Nanobody substitutions against a Polaribacter RelE/ParE family toxin

The target is a RelE/ParE family toxin from a type II toxin-antitoxin system of Polaribacter, and the sequence used may be one domain of it. The site of interest is a mostly helical surface toward its N-terminus.

Target sequence: MEVVWTEESKKSLNEIYKTIFEKSPQNALMVFNELILLGDSLKNTTLEYSKDLIINDEAVRVVSKWSYKVIYKKTVNTIFILDLFDSRQDLDKLFVFKKRS

Starting binder, a nanobody (VHH) of 117 residues: DVQLVESGGGVVQPGGSLRLSCVASGYTSGILMMGWYRQAPGKEREKVAHILRFNTKNYADSAKGRFTISRDESKNTVYLQMNSLRPEDTAAYYCRARDGTTGKSYWGQGTLVTVSS

The two are predicted to dock like this:
């Protein structure tokens, strides 16, 4: 099982880091490391991080740490980290992931 | 364990340039941060720059605009390009690697940089 971080997810992680760094460089490093570890840990999971599903398209799943959401998709051999965002600050991403009925 | 080997130190005139290299070997898959620190005689060791996964970088104020950290992941090597060197940059420069899972830090033996006219 392999974890692949998309270019969008890398960009989003960098923006989260830079935003926190302006207030606290120590917290920025801690959050960066914890989000990396969370995303990479998904290769070892089956269903334990899928409770907080806010997306119902093509088996896209969400896992959370603090206010941060990690959006991923699991295939047979690969976990794709699709995006990350701060749910308190990125309402547009929350709306985009929500499917209308 | 991780081993770090620095190179590229030396004596240079003010305004000159040096490029430091740090090669990591061993169990490097858990290393999420590499960086450069320096210690001048009689002073505490201080961060100069670090580089995280996905090429995220930070610099100490004294290094901004003059120093550039970079990484060649295929060679497990981190570089510090130091331009516009000043006598105040004279120090032993140490490479650091930090395991993201365990929090353990590994240090190199250091390479000496002397900026003197």
């Amino acid at each position: 099982m392999e974890v692949v971080w998309t270019e969008e997810s890398k960009k989003s992680l960098n923006e989260i880091y830079k935003t926190i760094f302006e207030k606290s460089p120590q917290n920025a490093l801690m959050v960066f490391n914890e989000l990396i570890l969370l995303g990479d840990s998904l290769k070892n999971t089956t269903l334990e991080y899928s409770k907080d599903l806010i997306i119902n398209d093509e088996a896209v799943r969400v896992v959370s740490k603090w206010s941060y959401k990690v959006i991923y998709k699991k295939t047979v051999n690969t976990i794709f980290i699709l995006d990350l965002f701060d749910s308190r600050q990125d309402l547009d991403k929350l709306f985009v992931f929500k499917k209308r009925s | 364990d991780v081993q770090l080997v620095e190179s590229g130190g030396g004596v240079v005139q003010p305004g000159g340039s040096l490029r430091l290299s740090c090669v990591a070997s061993g169990y490097t898959s858990g290393i999420l941060m590499m960086g450069w620190y320096r210690q001048a005689p009689g002073k505490e060791r201080e961060k100069v720059a670090h580089i995280l996964r996905f090429n995220t970088k930070n610099y100490a104020d004294s290094a901004k605009g003059r120093f550039t950290i970079s990484r060649d992941e295929s060679k497990n090597t981190v570089y510090l390009q130091m331009n516009s060197l000043r006598p105040e940059d004279t120090a032993a420069y140490y490479c650091r690697a930090r395991d993201g899972t365990t929090g353990k830090s590994y240090w190199g033996q250091g390479t000496l940089v002397t900026v003197s006219s």

All structures and effects on binding described here are computed, and none comes from a laboratory measurement. Residues are numbered sequentially along each chain, not by an antibody scheme. Substitutions are always in the binder, and each variant is made from the running best and compared with it. At first this is the starting design, which has no reliably predicted position on the toxin.

1. Introducing Leu32→Trp/Phe54→Ile is predicted to lower binding to the target. CDR1 gains a bulky indole at position 32, while CDR2 trades an aromatic ring for a branched aliphatic side chain at 54. Neither this variant nor the starting design docks with confidence, so contacts cannot explain the decline.

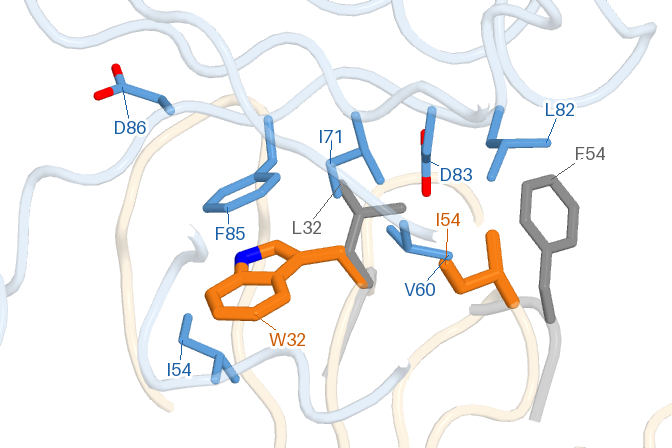
Leu32→Trp/Phe54→Ile, with the old binder laid onto the new pose, old side chains in gray, new ones in orange, and target residues including Ile54, Ile71 and Phe85 in blue. The close-ups each come from a single predicted structure, whose polar contacts are dashed; some don't hold up in repeat predictions, and the text doesn't count them.

2. The Arg53→Val/Phe54→Tyr form of the binder is modelled to grip the target less tightly. CDR2 loses a positive charge, and the neighbouring ring gains a hydroxyl. The placement stays uncertain, and either change could be responsible.

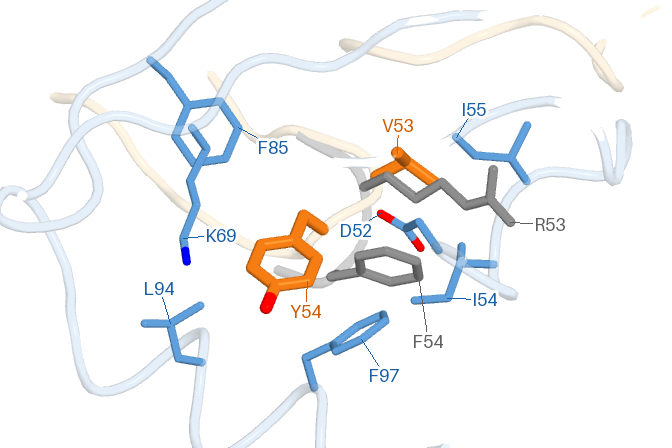
Arg53→Val/Phe54→Tyr, with the old binder laid onto the new pose, near target Asp52, Ile55, Phe85 and Phe97.

3. Variant Thr56→Leu/Asn58→Tyr is predicted to be affinity-lowering. Two small polar residues in CDR2 give way to larger side chains that could bury more surface, but no dependable binding mode emerges.

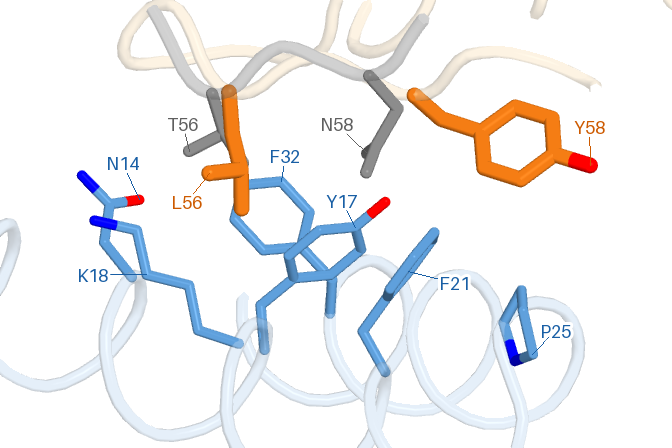
Thr56→Leu/Asn58→Tyr with target Asn14, Tyr17, Lys18 and Phe21.

4. Introducing Asn58→Trp/Arg98→Ser is expected to weaken binding. A large aromatic enters CDR2, and a long cationic side chain in CDR3 shrinks to a small polar one. The complex is too uncertain to show what either residue touches.

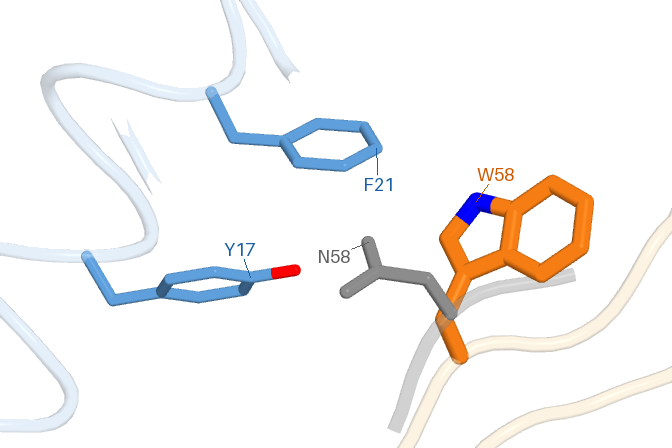
Asn58→Trp beside target Tyr17 and Phe21.

5. The Leu52→Phe/Asn58→Tyr form holds the target less tightly in the prediction. Both substitutions put rings into CDR2. Aromatic residues are common in antibody binding surfaces, but adding these two does not settle the nanobody on the toxin.

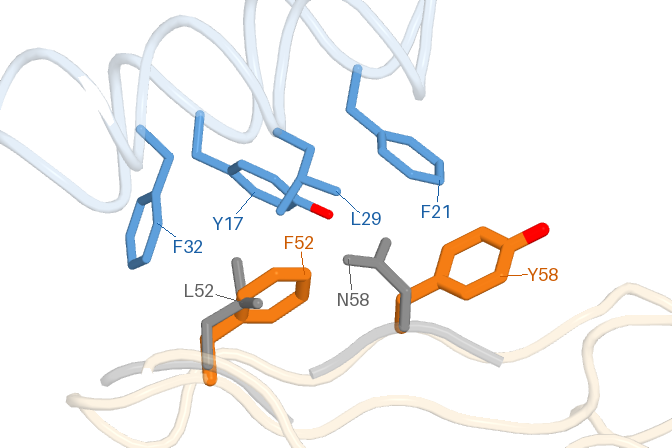
Leu52→Phe/Asn58→Tyr with target Tyr17, Phe21, Leu29 and Phe32.

6. Variant Arg98→Ser/Gly100→Val is computed to be affinity-lowering. CDR3 loses a charge and exchanges a flexible glycine for a β-branched residue, which generally restricts the backbone. Without a trustworthy pose, the cause remains open.

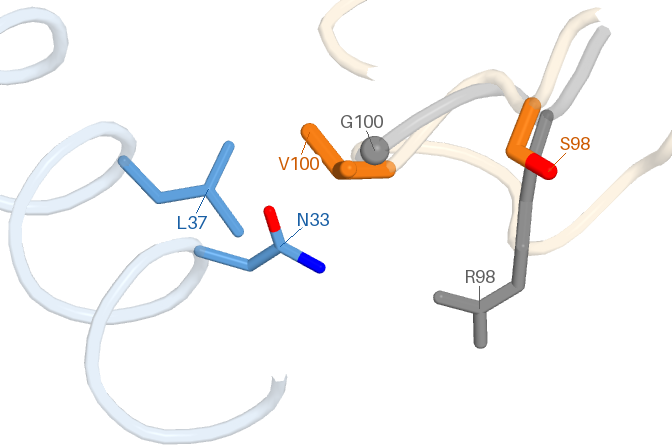
Arg98→Ser/Gly100→Val with target Asn33 and Leu37.

7. Introducing Arg53→Met/Asn58→Leu is predicted to reduce binding. A charged and a polar residue in CDR2 become hydrophobic ones of roughly similar size. The greasier loop still finds no well-defined place on the target.

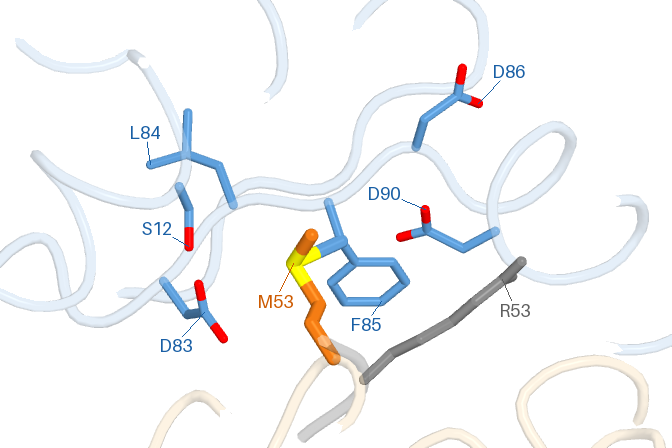
Arg53→Met, with the old binder laid onto the new pose, near target Ser12, Asp83, Phe85 and Asp86.

8. The Leu32→Val/Leu52→Phe form is expected to grip the target more loosely. It shortens a hydrophobic side chain in CDR1 and enlarges one in CDR2. Phe52 also appears in variant 5, but both times it has a partner substitution and an unreliable pose, so its own effect is unknown.

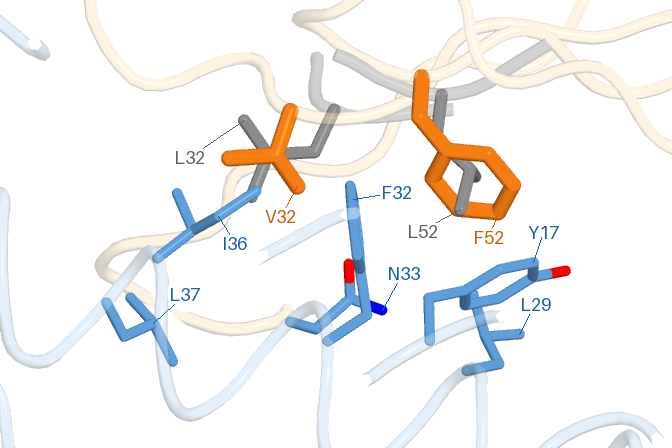
Leu32→Val/Leu52→Phe with target Tyr17, Leu29, Phe32, Asn33 and Ile36.

9. Variant Asn58→Leu/Gly100→Trp is modelled as affinity-lowering. CDR2 loses an amide, and CDR3 takes the largest side chain where it had none. The docking is again too doubtful to interpret, and the starting design remains the running best.

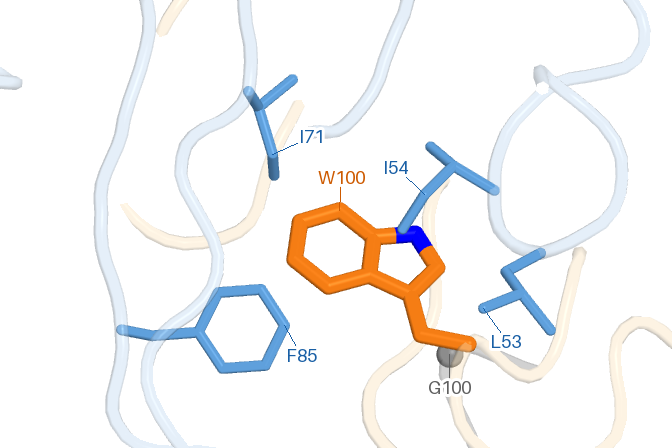
Gly100→Trp, with the old binder laid onto the new pose, near target Leu53, Ile54, Ile71 and Phe85.

10. Introducing Arg53→Lys/Gly103→Arg is predicted to raise binding, and this variant becomes the running best. The nanobody now takes a confident position on the helical surface. In CDR2, Lys53 lies against target Ile36 and forms a salt bridge with target Asp40, a natural fit for a hydrocarbon stem ending in a positive charge. In CDR3, Arg103 pairs with target Glu34, which glycine could not do. Charge pairing from two loops plausibly helps orient the binder. Position 53 was already cationic, however, and the contributions of the two substitutions cannot be separated.

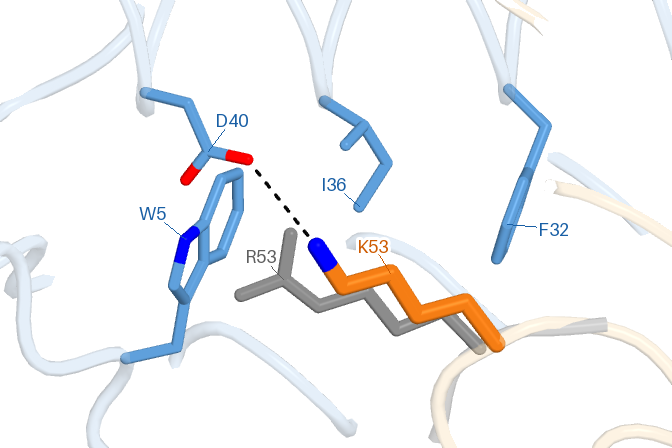
Arg53→Lys with target Trp5, Phe32, Ile36 and Asp40.

11. The Asn58→Ile/Gly100→Arg form is modelled to grip the target about as tightly as the running best, and is not carried forward. Binder Asn58 hydrogen-bonds to target Tyr17 and rests on Phe21, whereas Ile58 lies against both rings without the hydrogen bond. Binder Gly100 makes a backbone hydrogen bond to target Asn33, which Arg100 replaces with packing. Elsewhere, binder His50 gains contact with target Phe21 and binder Thr56 packs against target Asn14, but the salt bridge from Arg103 to target Glu34 disappears. The added packing seems to roughly offset the lost polar interactions.

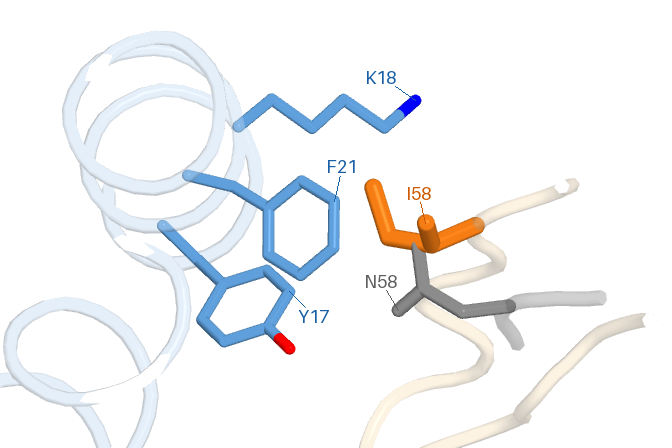
Asn58→Ile with target Tyr17, Lys18 and Phe21.

12. Variant Leu32→Ile/Leu52→Glu is predicted to be strongly affinity-lowering. In the running best, binder Leu32 touches target Leu29, Phe32 and Asn33, while binder Leu52 sits among target Tyr17, Leu29 and Phe32. The variant no longer docks reliably. Isoleucine is a conservative replacement, so the likelier cause is the cost of burying a carboxylate among aromatic and aliphatic side chains, though the pair does not isolate it.

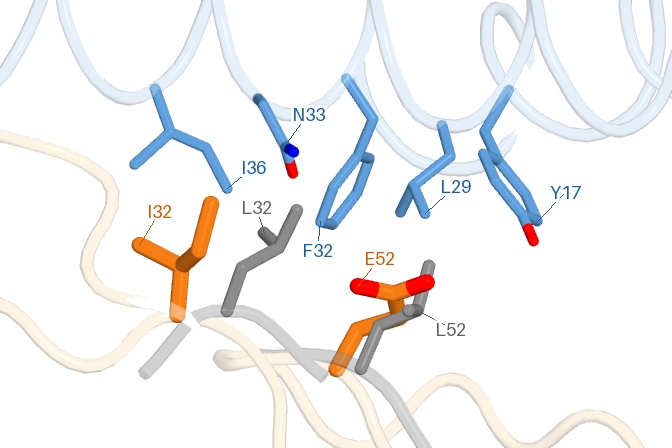
Leu32→Ile/Leu52→Glu with target Tyr17, Leu29, Phe32, Asn33 and Ile36.

13. Introducing Leu32→Tyr/Leu52→Pro is expected to lower binding sharply. Both leucines that cover target Leu29 and Phe32 are replaced, and the binding mode becomes uncertain. Tyrosine may be too large for the space at 32, while proline offers less reach at 52 and may distort the CDR2 backbone. There are no dependable new contacts to distinguish these ideas.

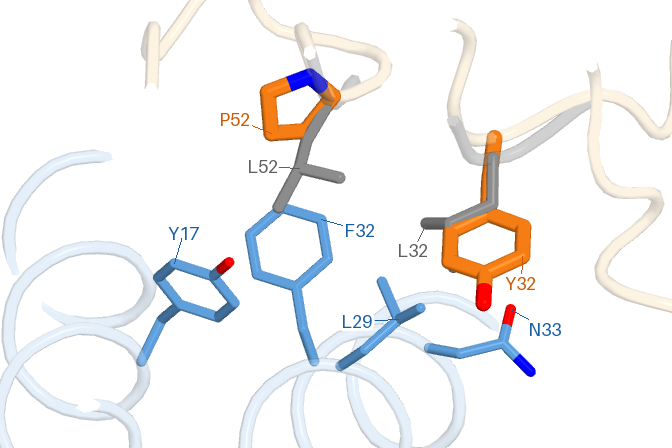
Leu32→Tyr/Leu52→Pro, laid onto the earlier design's pose, with target Tyr17, Leu29, Phe32 and Asn33.

14. The Lys53→Asp/Thr56→Arg form is computed to grip the target far less tightly. Before the change, binder Lys53 meets target Ile36 and Asp40, and binder Thr56 hydrogen-bonds to target Asn14 and leans on Tyr17. Afterwards the nanobody cannot be placed with confidence. In the old pose Asp53 would bring a negative charge toward target Asp40, so repulsion is a reasonable explanation. The long arginine may also fit poorly where threonine sat.

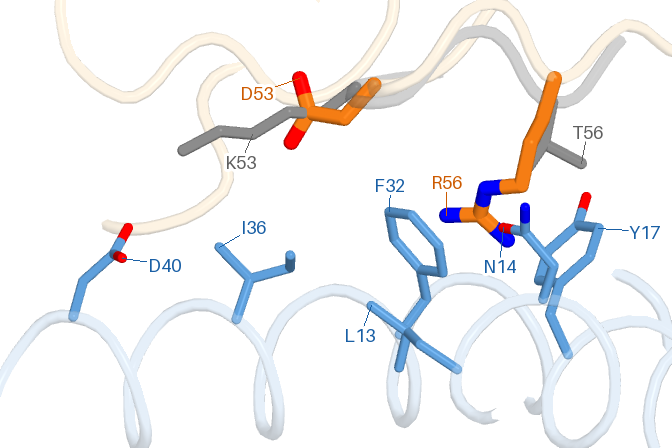
Lys53→Asp/Thr56→Arg, laid onto the earlier design's pose, with target Asn14, Tyr17, Ile36 and Asp40.

15. Variant Leu32→Ile/Asn58→Tyr is predicted to be strongly affinity-enhancing and becomes the running best. Binder Ile32 keeps leucine's contacts with target Phe32 and Asn33, although both it and binder Leu52 lose touch with target Leu29. Binder Tyr58 gives up asparagine's hydrogen bond to target Tyr17 and stays against Phe21. A ring may suit that aromatic surface better than a small amide does, but the contacts alone do not explain so large a gain.

Both substitutions have appeared in weaker variants. Ile32 was in variant 12, which now points more firmly to Glu52 as the problem there. Tyr58 was in variants 3 and 5, with other partners and before Lys53 and Arg103 were present. A poor result for a pair therefore does not rule out either member.

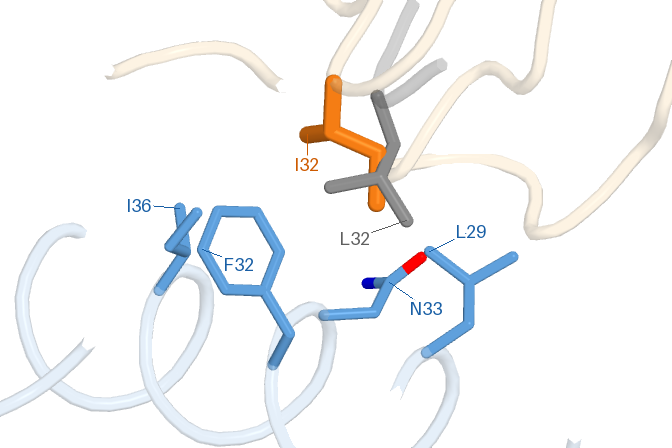
Leu32→Ile with target Leu29, Phe32, Asn33 and Ile36.

16. Introducing His50→Ile/Arg96→Trp is predicted to cut binding severely. His50 in CDR2 hydrogen-bonds to target Tyr17, which an isoleucine side chain cannot do. Arg96 in CDR3 has no consistent contact with the target, but a bulky tryptophan there could disturb the binder's own loop structure. The variant loses its well-defined pose, and either effect could contribute.

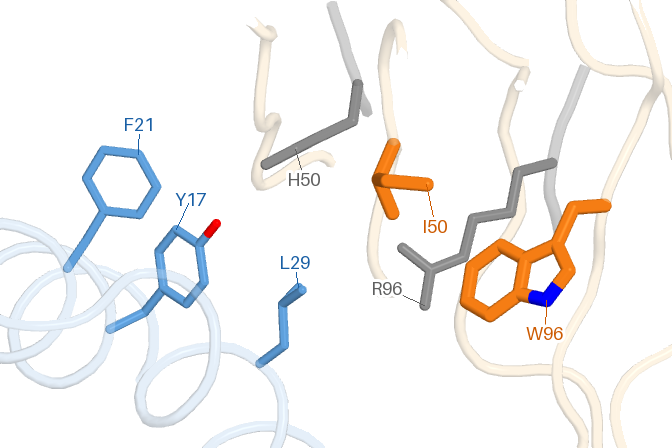
His50→Ile/Arg96→Trp with target Tyr17, Phe21 and Leu29.

17. The Thr56→Phe/Gly100→Tyr form is modelled to grip the target more tightly and becomes the running best. In CDR2, Phe56 exchanges threonine's hydrogen bond to target Asn14 for packing against Lys10 and Asn14. In CDR3, Tyr100 retains glycine's backbone hydrogen bond to target Asn33, lays its side chain across Ile36, Leu37 and Asp40, and hydrogen-bonds to Asp40. Tyrosine appears well matched to this hydrophobic patch with an acidic edge. Binder Ile32 also reaches target Ile36, His50 meets target Phe21, and Tyr58 gains a hydrogen bond to target Asn14. The improvement probably reflects this broader interface, and the credit belongs to the pair.

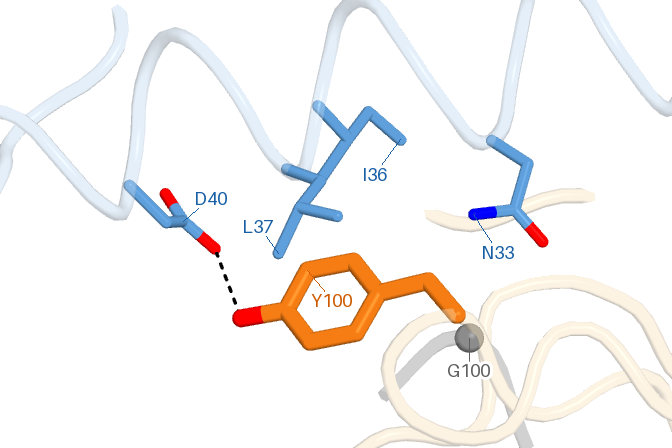
Gly100→Tyr with target Asn33, Ile36, Leu37 and Asp40.

18. Variant His50→Leu/Leu52→Asp is computed to be affinity-lowering. Binder His50 hydrogen-bonds to target Tyr17 and rests on Phe21, whereas Leu50 only grazes Tyr17. Binder Asp52 keeps leucine's contact with target Phe32 but not with Tyr17. The surrounding binder residues adjust: Met33 picks up target Tyr17 and Phe32, Tyr58 shifts its packing from target Phe21 to Asn14, and Lys53 leaves target Phe32. These adjustments apparently fail to make up for a lost hydrogen bond and a charge placed beside the aromatic patch.

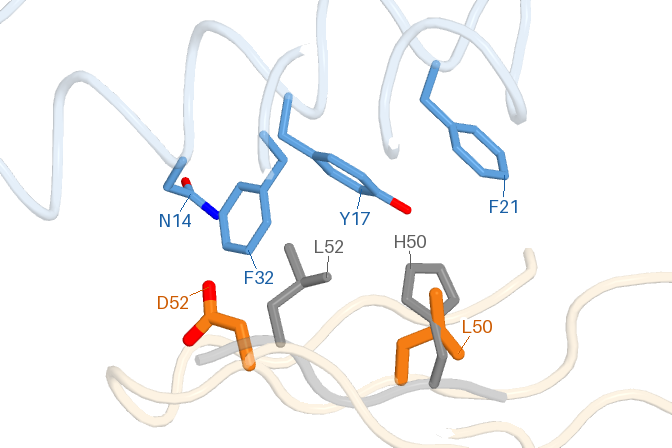
His50→Leu/Leu52→Asp with target Asn14, Tyr17, Phe21 and Phe32.

19. Introducing Leu52→Phe/Phe54→Trp is expected to lower binding greatly. Each enlarged CDR2 side chain touches more of the target: Phe52 adds Leu29 to Tyr17 and Phe32, and Trp54 adds Ile36 to Trp5, Lys10 and Leu13. However, binder Met33 loses target Leu29, and binder His50 loses both its hydrogen bond to target Tyr17 and its contact with Phe21. The extra bulk may displace neighbours that already fit well. Gains at the substituted positions have to be weighed against losses across the rest of the interface.

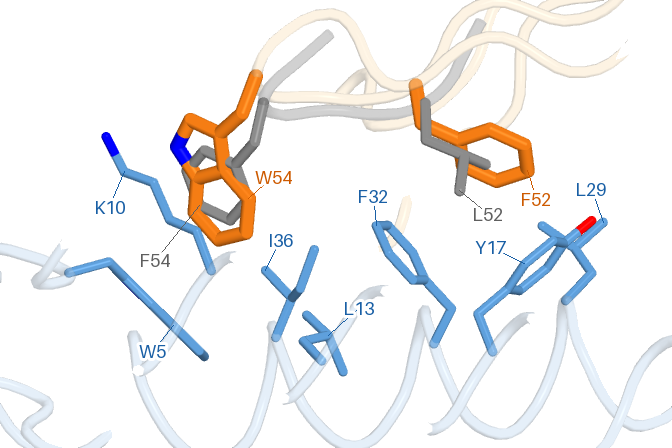
Leu52→Phe/Phe54→Trp with target Trp5, Leu13, Tyr17, Leu29, Phe32 and Ile36.

The best design overall is variant 17, which is predicted to bind far better than the starting design and has a confidently modelled interface. It carries Leu32→Ile/Arg53→Lys/Thr56→Phe/Asn58→Tyr/Gly100→Tyr/Gly103→Arg, accumulated through variants 10, 15 and 17.

Final sequence: DVQLVESGGGVVQPGGSLRLSCVASGYTSGIIMMGWYRQAPGKEREKVAHILKFNFKYYADSAKGRFTISRDESKNTVYLQMNSLRPEDTAAYYCRARDYTTRKSYWGQGTLVTVSS

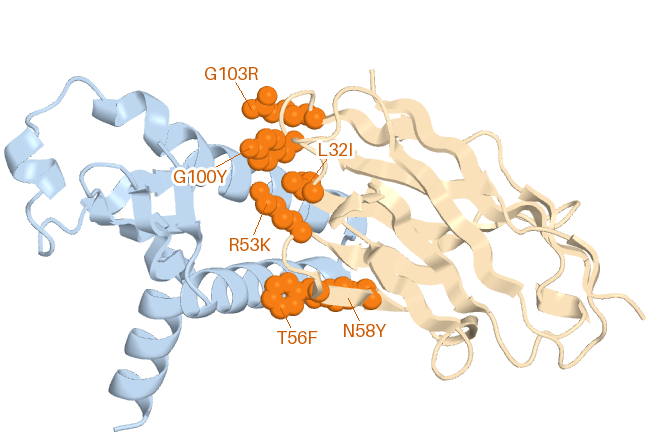
The whole final complex, with the target in pale blue, the binder in pale orange, and side chains that differ from the start as orange spheres.

For this target, the predictions favor a binder that covers the hydrophobic face of the helical site and meets the nearby acidic residues with positive charges. At the centre they favor medium-sized aliphatic side chains: binder Ile32 against target Phe32, Asn33 and Ile36, and binder Leu52 against target Tyr17 and Phe32. Beside them, binder His50 supplies a compact polar ring that hydrogen-bonds to target Tyr17 and touches Phe21. The favored charges are Lys53 opposite target Asp40 and Arg103 opposite target Glu34.

Around that centre the predictions favor aromatic residues. Binder Phe54 covers target Trp5, Lys10 and Leu13, and Phe56 lies on target Lys10 and Asn14. Tyrosine suits positions where both packing and hydrogen bonding are available, with Tyr58 reaching target Asn14, Tyr17 and Phe21, and Tyr100 reaching target Asn33, Ile36, Leu37 and Asp40. Binder Met33 and Arg98 cover target Leu29, and Arg98 also hydrogen-bonds to target Asn33.

The predictions disfavor variants that put an acid, proline or phenylalanine at binder position 52, reverse the charge at 53, replace His50 with an aliphatic residue, or enlarge 52 and 54 together. Adding hydrophobic bulk to the undocked starting design brings no predicted benefit in any form tried. Every variant changes two positions at once, so these preferences are best supported as combinations and remain inferences for any single residue.